The target is an archaeal phosphomevalonate dehydratase.

Target sequence: MAGRIIHPGNCKGPILYTEVPLLIYGGIDVSTGIILEEGHPLQGECIQDKILVFPRAKGSTVGSYTLLQVKANHQAPMAIINEHCEPIIATGVIMARIPCIDEIDIKRLKHANQLEIKEGNIMYC

Starting nanobody, numbered sequentially along the chain: DVQLQESGGGLVQAGGSLRLSCAASGSISRLNVLGWWRQAPGKEREFVARIKKSGDIKLADSVKGRFTISIDSAENTLALQMNRLKPEDTAVYYCFAIKKNLYWGQGTQVTVSS

Structure prediction before any mutation:
């Protein structure tokens, strides 16, 4: 399947999947990549080296800095797949050089364990 | 603030068992997520296991079937039962907890000899 390429990149790895919007700023520990957001289904999971799949970010302000910080700490996800990538998150993935594709029906991925992204195409492994 | 203190580390031969404990300064039942990470010399830290307040458990693939994570509410401790230990399990094991913030213990050394 394919969507809108926000930032290109090829990768293959394990999925980390949620249908619940994800708080980026204040919701992720930038030193460890651990999701801290209270009440979130992924609380306690680590985003490092995962293909991170979620519908959209929530919160409003400095998510781009969070993405830069996780990248600088070597805790960034391998790639991000969204239904909708907000402009501040798009800026963040471009600056941090994190592969990102949006306009994806993420429910088609919910049973996958591994994905490959190649030339803008998302493939089951 | 939550203070965490690990215990139960030590030296064990391959195939052996150890039980790690993590004591918390406040009521452990009020923490949303509790778990263990580990770091071997010269390697990046690695997720081991976590348990949620709901009882939901996740284990790293490398330890599934060998390690068990549990909470003892009466003793106010988190435990990690480690069976069939391998030399590659040698690491400092860190307890962690999440409420609104991420809290870490100081770590306990586990050494598995061949």
């Amino acid at each position: 399947m394919a969507g809108r390429i926000i930032h290109p990149g090829n990768c293959k790895g394990p999925i980390l999947y949620t249908e619940v919007p994800l708080l980026i700023y204040g919701g992720i520990d930038v030193s460890t990549g651990i999701i801290l957001e209270e009440g979130h289904p992924l609380q306690g999971e680590c985003i490092q080296d995962k293909i991170l799949v979620f519908p959209r970010a929530k919160g409003s302000t400095v998510g781009s800095y969070t993405l830069l910080q996780v990248k600088a700490n070597h805790q960034a996800p391998m790639a991000i797949i969204n239904e909708h990538c907000e402009p501040i998150i798009a800026t963040g993935v471009i600056m941090a050089r994190i592969p990102c594709i949006d306009e994806i029906d993420i429910k088609r991925l919910k049973h996958a364990n591994q994905l490959e992204i190649k030339e803008g195409n998302i493939m089951y492994c | 603030d939550v203070q965490l203190q690990e215990s139960g580390g030590g030296l064990v031969q391959a195939g052996g068992s150890l039980r790690l404990s993590c004591a918390a300064s406040g009521s452990i039942s009020r923490l949303n997520v509790l778990g263990w990470w580990r770091q071997a010399p010269g390697k990046e830290r690695e997720f081991v296991a976590r348990i949620k307040k709901s009882g939901d458990i996740k284990l790293a693939d490398s330890v599934k079937g060998r390690f068990t994570i549990s909470i003892d509410s009466a003793e106010n401790t988190l435990a990690l039962q480690m069976n069939r230990l391998k030399p590659e399990d040698t690491a400092v094991y860190y307890c962690f907890a999440i409420k609104k913030n991420l809290y870490w213990g100081q770590g306990t050394q586990v050494t598995v000899s061949s």

All structures here are predicted, and the effect of each substitution is inferred from the modelled interface rather than measured.

## Variant 1: I98M

I98M, in the binder's CDR3, ranks far lower than the starting design. Isoleucine rests against target L36 and Q43, whereas the methionine variant has no reliable predicted placement. Both side chains are hydrophobic, so the longer, more flexible shape may be the problem.

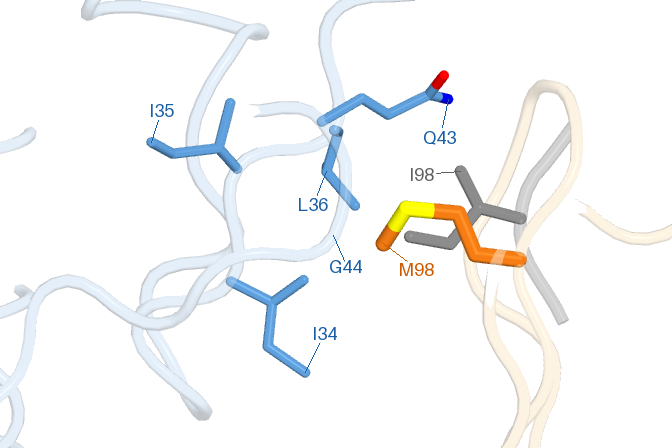
I98M near target L36 and Q43, with the old side chain gray, the new one orange and target residues blue. Throughout, dashed lines are the polar contacts of just the one model drawn; the text follows the consensus of the predictions, so the two can differ.

## Variant 2: V33I/I98F

Predicted binding is far weaker with V33I/I98F. In the parent, V33 of CDR1 and I98 both lie against target Q43, and I98 also meets target L36. Enlarging both leaves the complex uncertain, possibly through crowding, though neither substitution can be singled out.

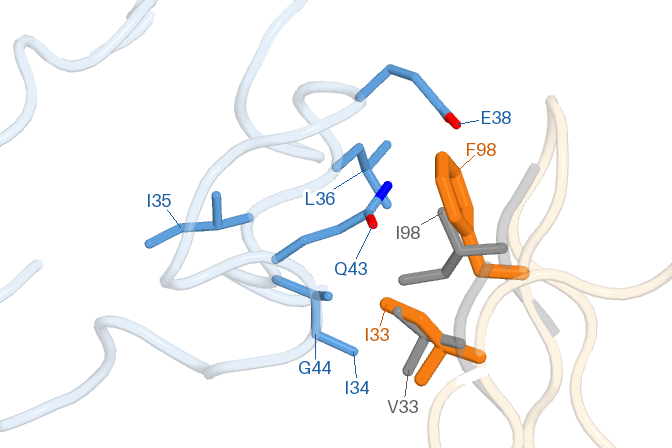
V33I/I98F beside target L36, E38, Q43 and G44.

## Variant 3: L102Y

The CDR3 substitution L102Y is expected to reduce affinity sharply. Leucine fits against target D29, T32 and I34, and with tyrosine no convincing binding arrangement emerges. This patch may not accommodate a larger, rigid ring with a polar tip.

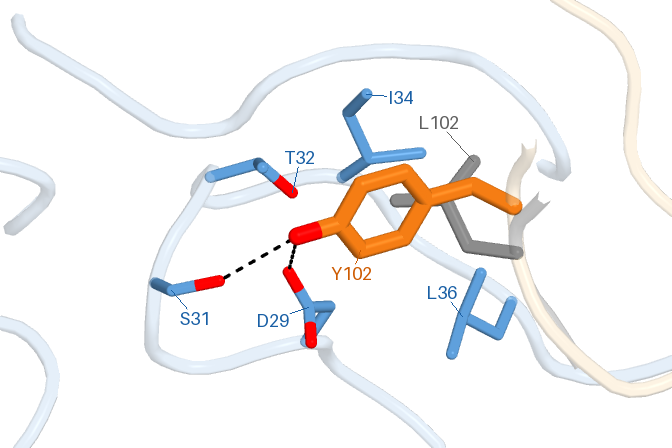
L102Y with target D29, T32 and I34.

## Variant 4: V33Q/K58T

V33Q/K58T ranks about level with the parent and is not kept. Binder Q33 replaces valine's packing against target Q43 with a hydrogen bond to that residue's backbone. In CDR2, T58 gives up lysine's packing and salt bridge with target E45, and binder N32 also loses its hydrogen bond to target E38. The gain may offset the losses, or these contacts may count for little here.

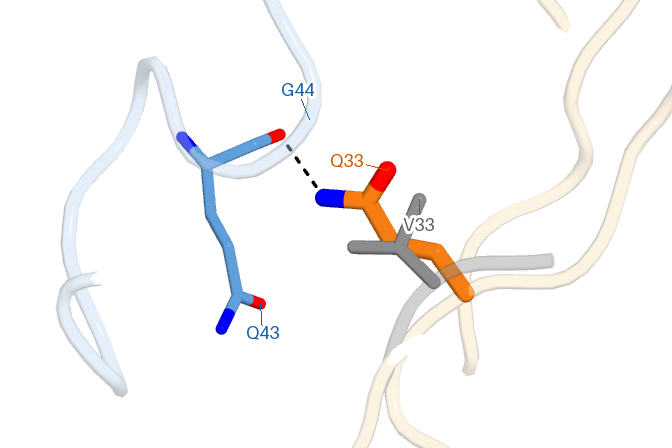
V33Q next to target Q43 and G44.

## Variant 5: R50L

With R50L in CDR2, predicted binding is far stronger, and this variant becomes the parent. Arginine forms a salt bridge with target E45, while leucine settles against target G44. The hydrogen bond from binder N32 to target E38 disappears too. Glycine leaves its backbone accessible, and covering it with leucine may be worth more than an ion pair that requires stripping water from arginine.

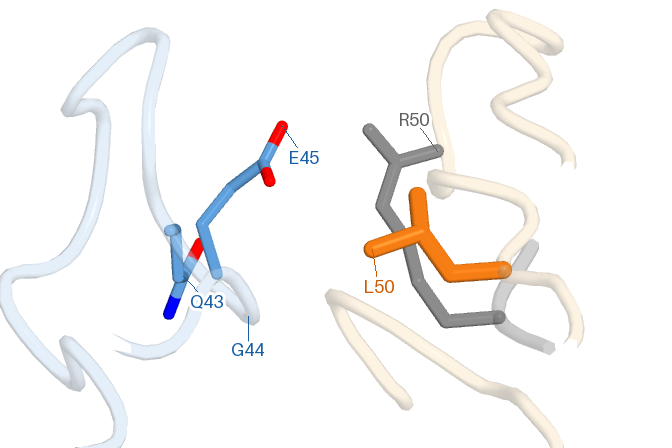
R50L alongside target Q43, G44 and E45.

## Variant 6: K52R/D56A

K52R/D56A, both in CDR2, ranks higher and is carried forward with R50L. Binder K52 donates a hydrogen bond to the backbone of target P41. Arginine keeps it, adds another to the backbone of target Q43 and forms a salt bridge with target E45, as its broad guanidinium group allows. Binder position 56 makes no lasting contact before or after. The contacts point to K52R, but the two substitutions are not tested separately.

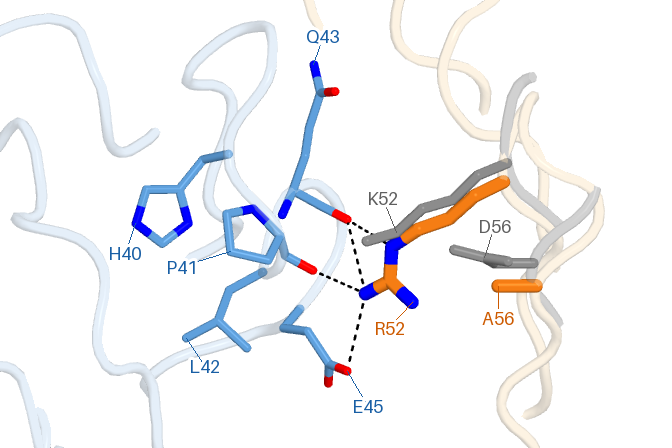
K52R/D56A with target P41, Q43 and E45.

## Variant 7: K58W/I98F

K58W/I98F ranks far below the new parent. Tryptophan removes the charge that pairs with target E45, and phenylalanine puts a ring where isoleucine meets target L36 and Q43. No dependable complex is predicted. Both variants containing I98F fare poorly, though each carries a second substitution.

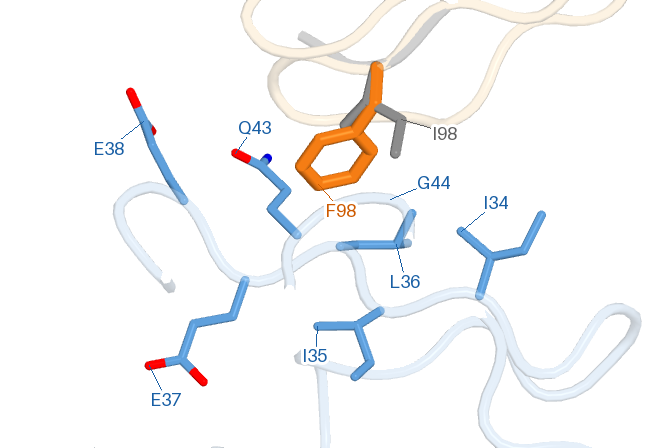
I98F overlaid on the earlier design's pose, near target L36 and Q43.

## Variant 8: L50I/F96V

A large drop in predicted affinity follows L50I/F96V. Binder L50 sits against target G44, but isoleucine only grazes target G44 and E45. In CDR3, V96 loses phenylalanine's faint contact with that glycine.

The effects spread. Binder I98, K99 and L102 gain contacts with target G44, Q43 and L36, respectively, and framework E44 moves away from the like-charged target D49. However, framework R45 loses its packing and hydrogen bond with target T32. Poorer coverage of the glycine may shift the whole nanobody unfavorably.

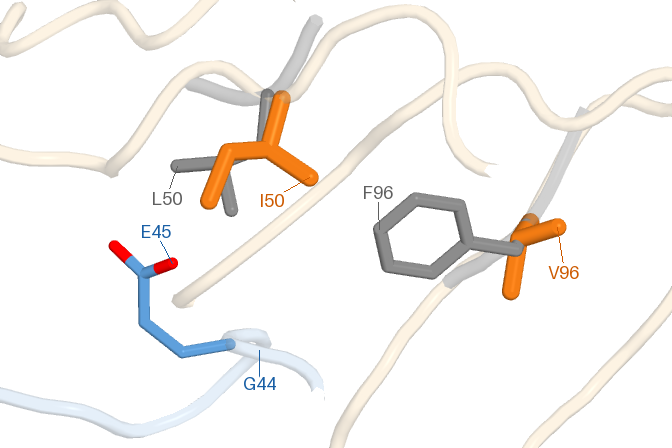
L50I/F96V beside target G44 and E45.

## Variant 9: V33N/L50Y

For V33N/L50Y, predicted binding is much weaker. Binder N33 hydrogen-bonds to the backbone of target Q43, and binder Y50 both packs against and hydrogen-bonds to target E45. These replace valine's packing with target Q43 and G44 and leucine's with G44. The new polar contacts seem a poor exchange for nonpolar cover over the glycine, although each substitution's share is unknown.

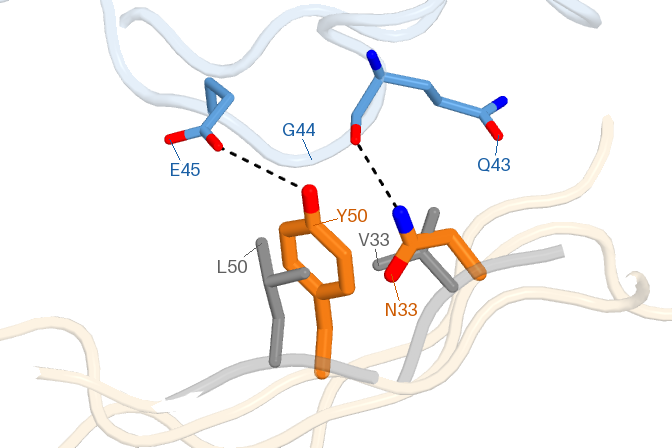
V33N/L50Y around target Q43, G44 and E45.

## Variant 10: K58D/I98V

K58D/I98V is expected to reduce affinity greatly. Aspartate puts a negative charge where lysine pairs with target E45, while valine shortens the side chain facing target L36 and Q43. Charge repulsion is a plausible cause, but the modelled complex is too uncertain to show it.

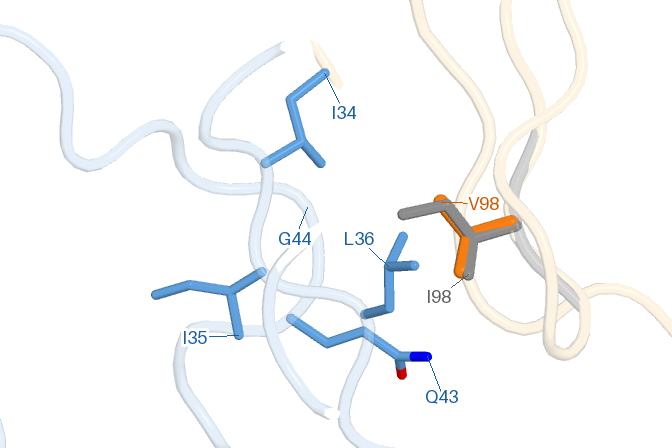
I98V superimposed on the earlier design's pose, with target I34, L36 and Q43.

## Variant 11: N32S/K58Y

N32S/K58Y also ranks far lower. In the parent, N32 of CDR1 only brushes target E38 and Q43, whereas K58 has both packing and a salt bridge with target E45. Losing lysine looks like the larger disturbance, but without a reliable structure or separate tests that remains an inference.

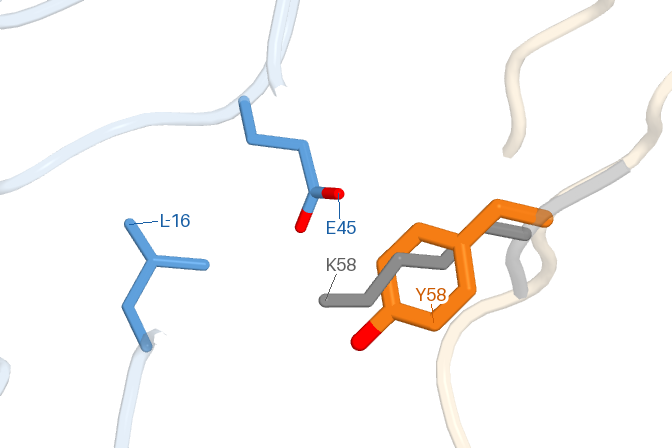
K58Y near target L16 and E45.

## Variant 12: V33I/K58I

Predicted binding becomes far weaker with V33I/K58I. Binder position 33 gains bulk where valine already meets target Q43 and G44, and position 58 can no longer form an ion pair with target E45. Either could explain why the nanobody finds no clear placement.

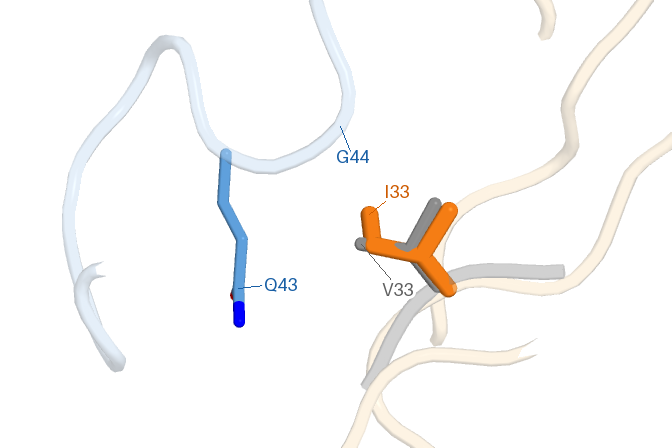
V33I with target Q43 and G44.

## Variant 13: L50V/I98S

L50V/I98S falls far below the parent in rank. Valine has less reach than the leucine covering target G44, and serine offers a small polar group where isoleucine meets target L36 and Q43. The predicted complex is unreliable, perhaps because both sites lose hydrophobic surface.

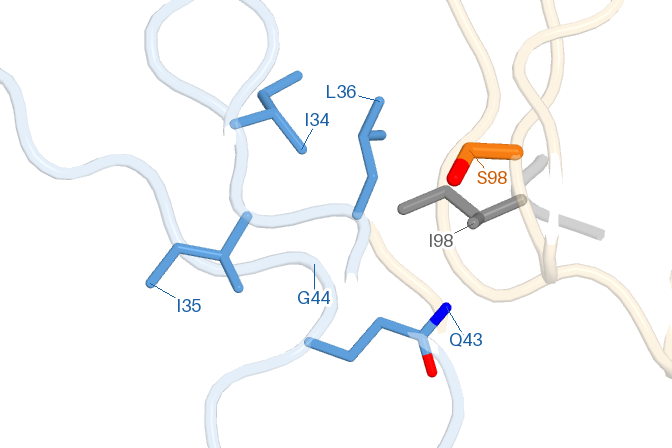
I98S beside target L36, Q43 and G44.

## Variant 14: N32P/L102M

Much lower affinity is expected for N32P/L102M. Proline replaces a lightly contacting residue but constrains the CDR1 backbone. Methionine exchanges leucine's branched shape for a flexible chain at target D29, T32 and I34. No trustworthy arrangement emerges to distinguish loop distortion from poorer packing.

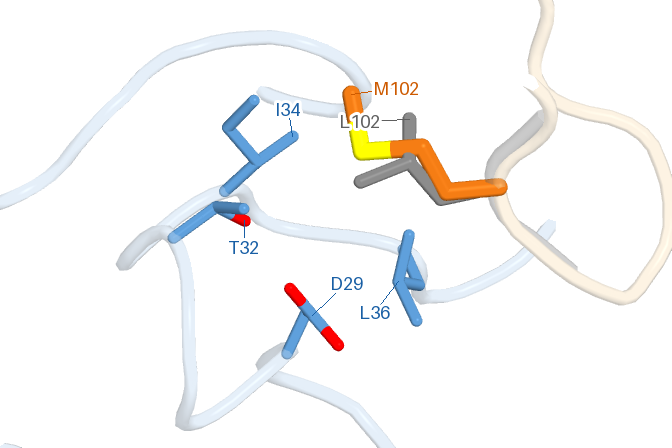
L102M next to target D29, T32 and I34.

## Variant 15: R52I/L102S

R52I/L102S ranks much lower than the parent. Isoleucine cannot supply arginine's hydrogen bonds to the backbone of target P41 and Q43, or its salt bridge with target E45. Serine removes most of the side chain lying against target D29, T32 and I34. The binding mode becomes uncertain, plausibly because two separate anchors are disturbed.

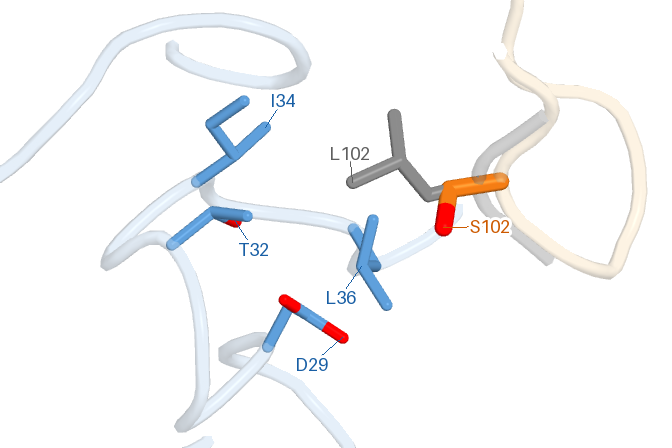
L102S laid onto the earlier design's pose, near target D29, T32 and I34.

## Variant 16: K100R

K100R in CDR3 leaves predicted binding essentially unchanged and is not adopted. Lysine has no persistent contact with the target, and arginine only skims target L36. Keeping the same charge at a peripheral position appears to matter little.

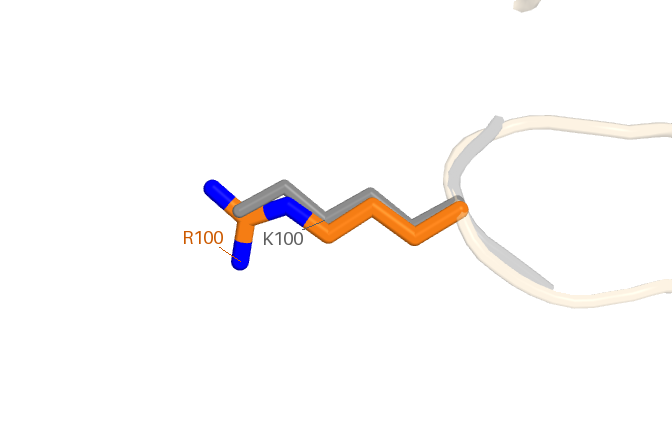
K100R, with no target residue close enough to be drawn.

## Variant 17: I57T

I57T in CDR2 ranks about the same, so the parent stays. Neither isoleucine nor threonine engages the target consistently, which fits the tolerance for a smaller, more polar residue.

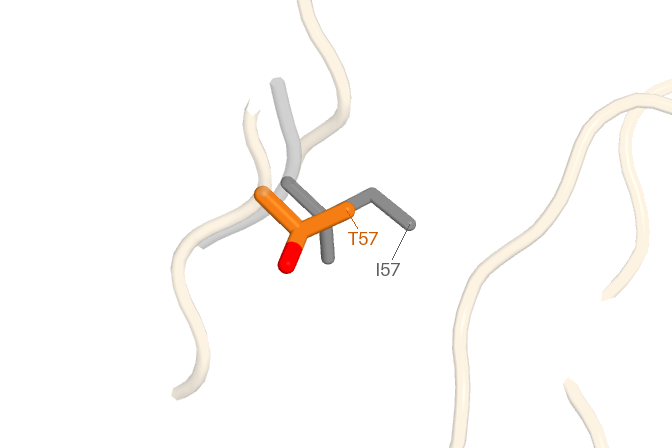
I57T, with no target residue near enough to appear.

## Variant 18: I57T/I98V

I57T/I98V is expected to enhance affinity, and both substitutions are kept. Binder T57 still makes no lasting contact, while V98 preserves the packing against target L36 and Q43. Binder N32 regains its hydrogen bond to target E38, and binder K99 gains a backbone hydrogen bond with target Q43, although binder L50 loses its packing against target G44.

Because I57T alone is neutral, I98V is the likely source of the gain, at least alongside T57. Its smaller size may let the neighboring loops settle closer. This also casts suspicion on K58D in variant 10.

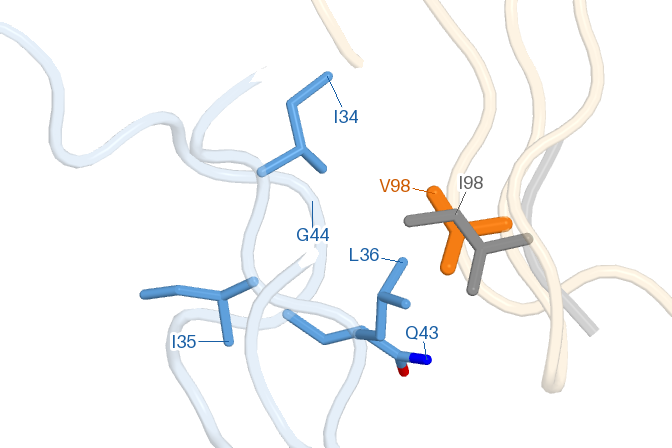
I98V among target I34, L36, Q43 and G44.

## The resulting design

The best design is R50L/K52R/D56A/I57T/I98V, which ranks far higher than the start and has a confidently predicted interface.

Final sequence: DVQLQESGGGLVQAGGSLRLSCAASGSISRLNVLGWWRQAPGKEREFVALIRKSGATKLADSVKGRFTISIDSAENTLALQMNRLKPEDTAVYYCFAVKKNLYWGQGTQVTVSS

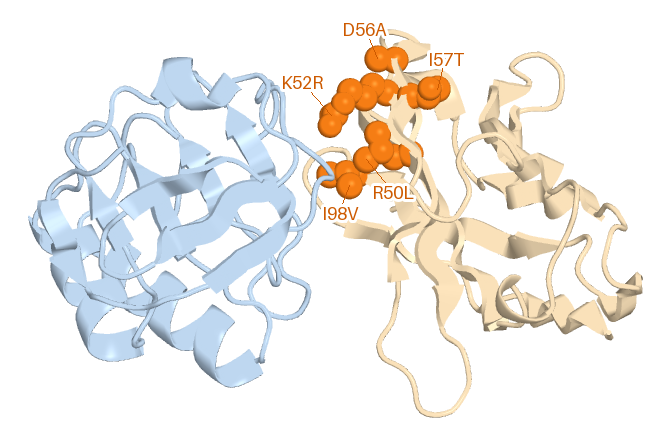
The whole final complex, with the target pale blue, the binder pale orange and side chains that differ from the start as orange spheres.

## What the predictions favor

The predictions favor compact aliphatic side chains at the center of the interface: binder V33 against target Q43 and G44, V98 against target L36 and Q43, and L102 against target D29, T32 and I34. At binder position 98, valine appears better than isoleucine, and methionine ranks far lower. At position 50, leucine is strongly preferred to arginine. Its packing against the target glycine does not persist in the final design, so removing arginine may be part of the benefit.

Around this center, the predictions favor positive charges and hydrogen-bond donors. Binder R52 reaches the backbone of target P41 and Q43 and joins binder K58 in pairing with target E45, while binder N32 and K99 engage target E38 and Q43. Replacing K58 is tolerated only in V33Q/K58T, with R50 still present, though it is never tested alone.

The framework contacts are untested by substitution. Binder W37 and W104 cover target I34, W37 also meets target C46, and binder R45 hydrogen-bonds to target T32, Q48 and Q75. Binder E44 remains close to target D49, a possible repulsion.

The clearest substitutions to avoid are I98M and L102Y. Paired substitutions also argue, less directly, against phenylalanine or serine at binder position 98, isoleucine at 33, a negative charge at 58, and replacing L50, R52 or L102. Extra hydrogen bonds do not reliably strengthen predicted binding when they come at the cost of close nonpolar packing.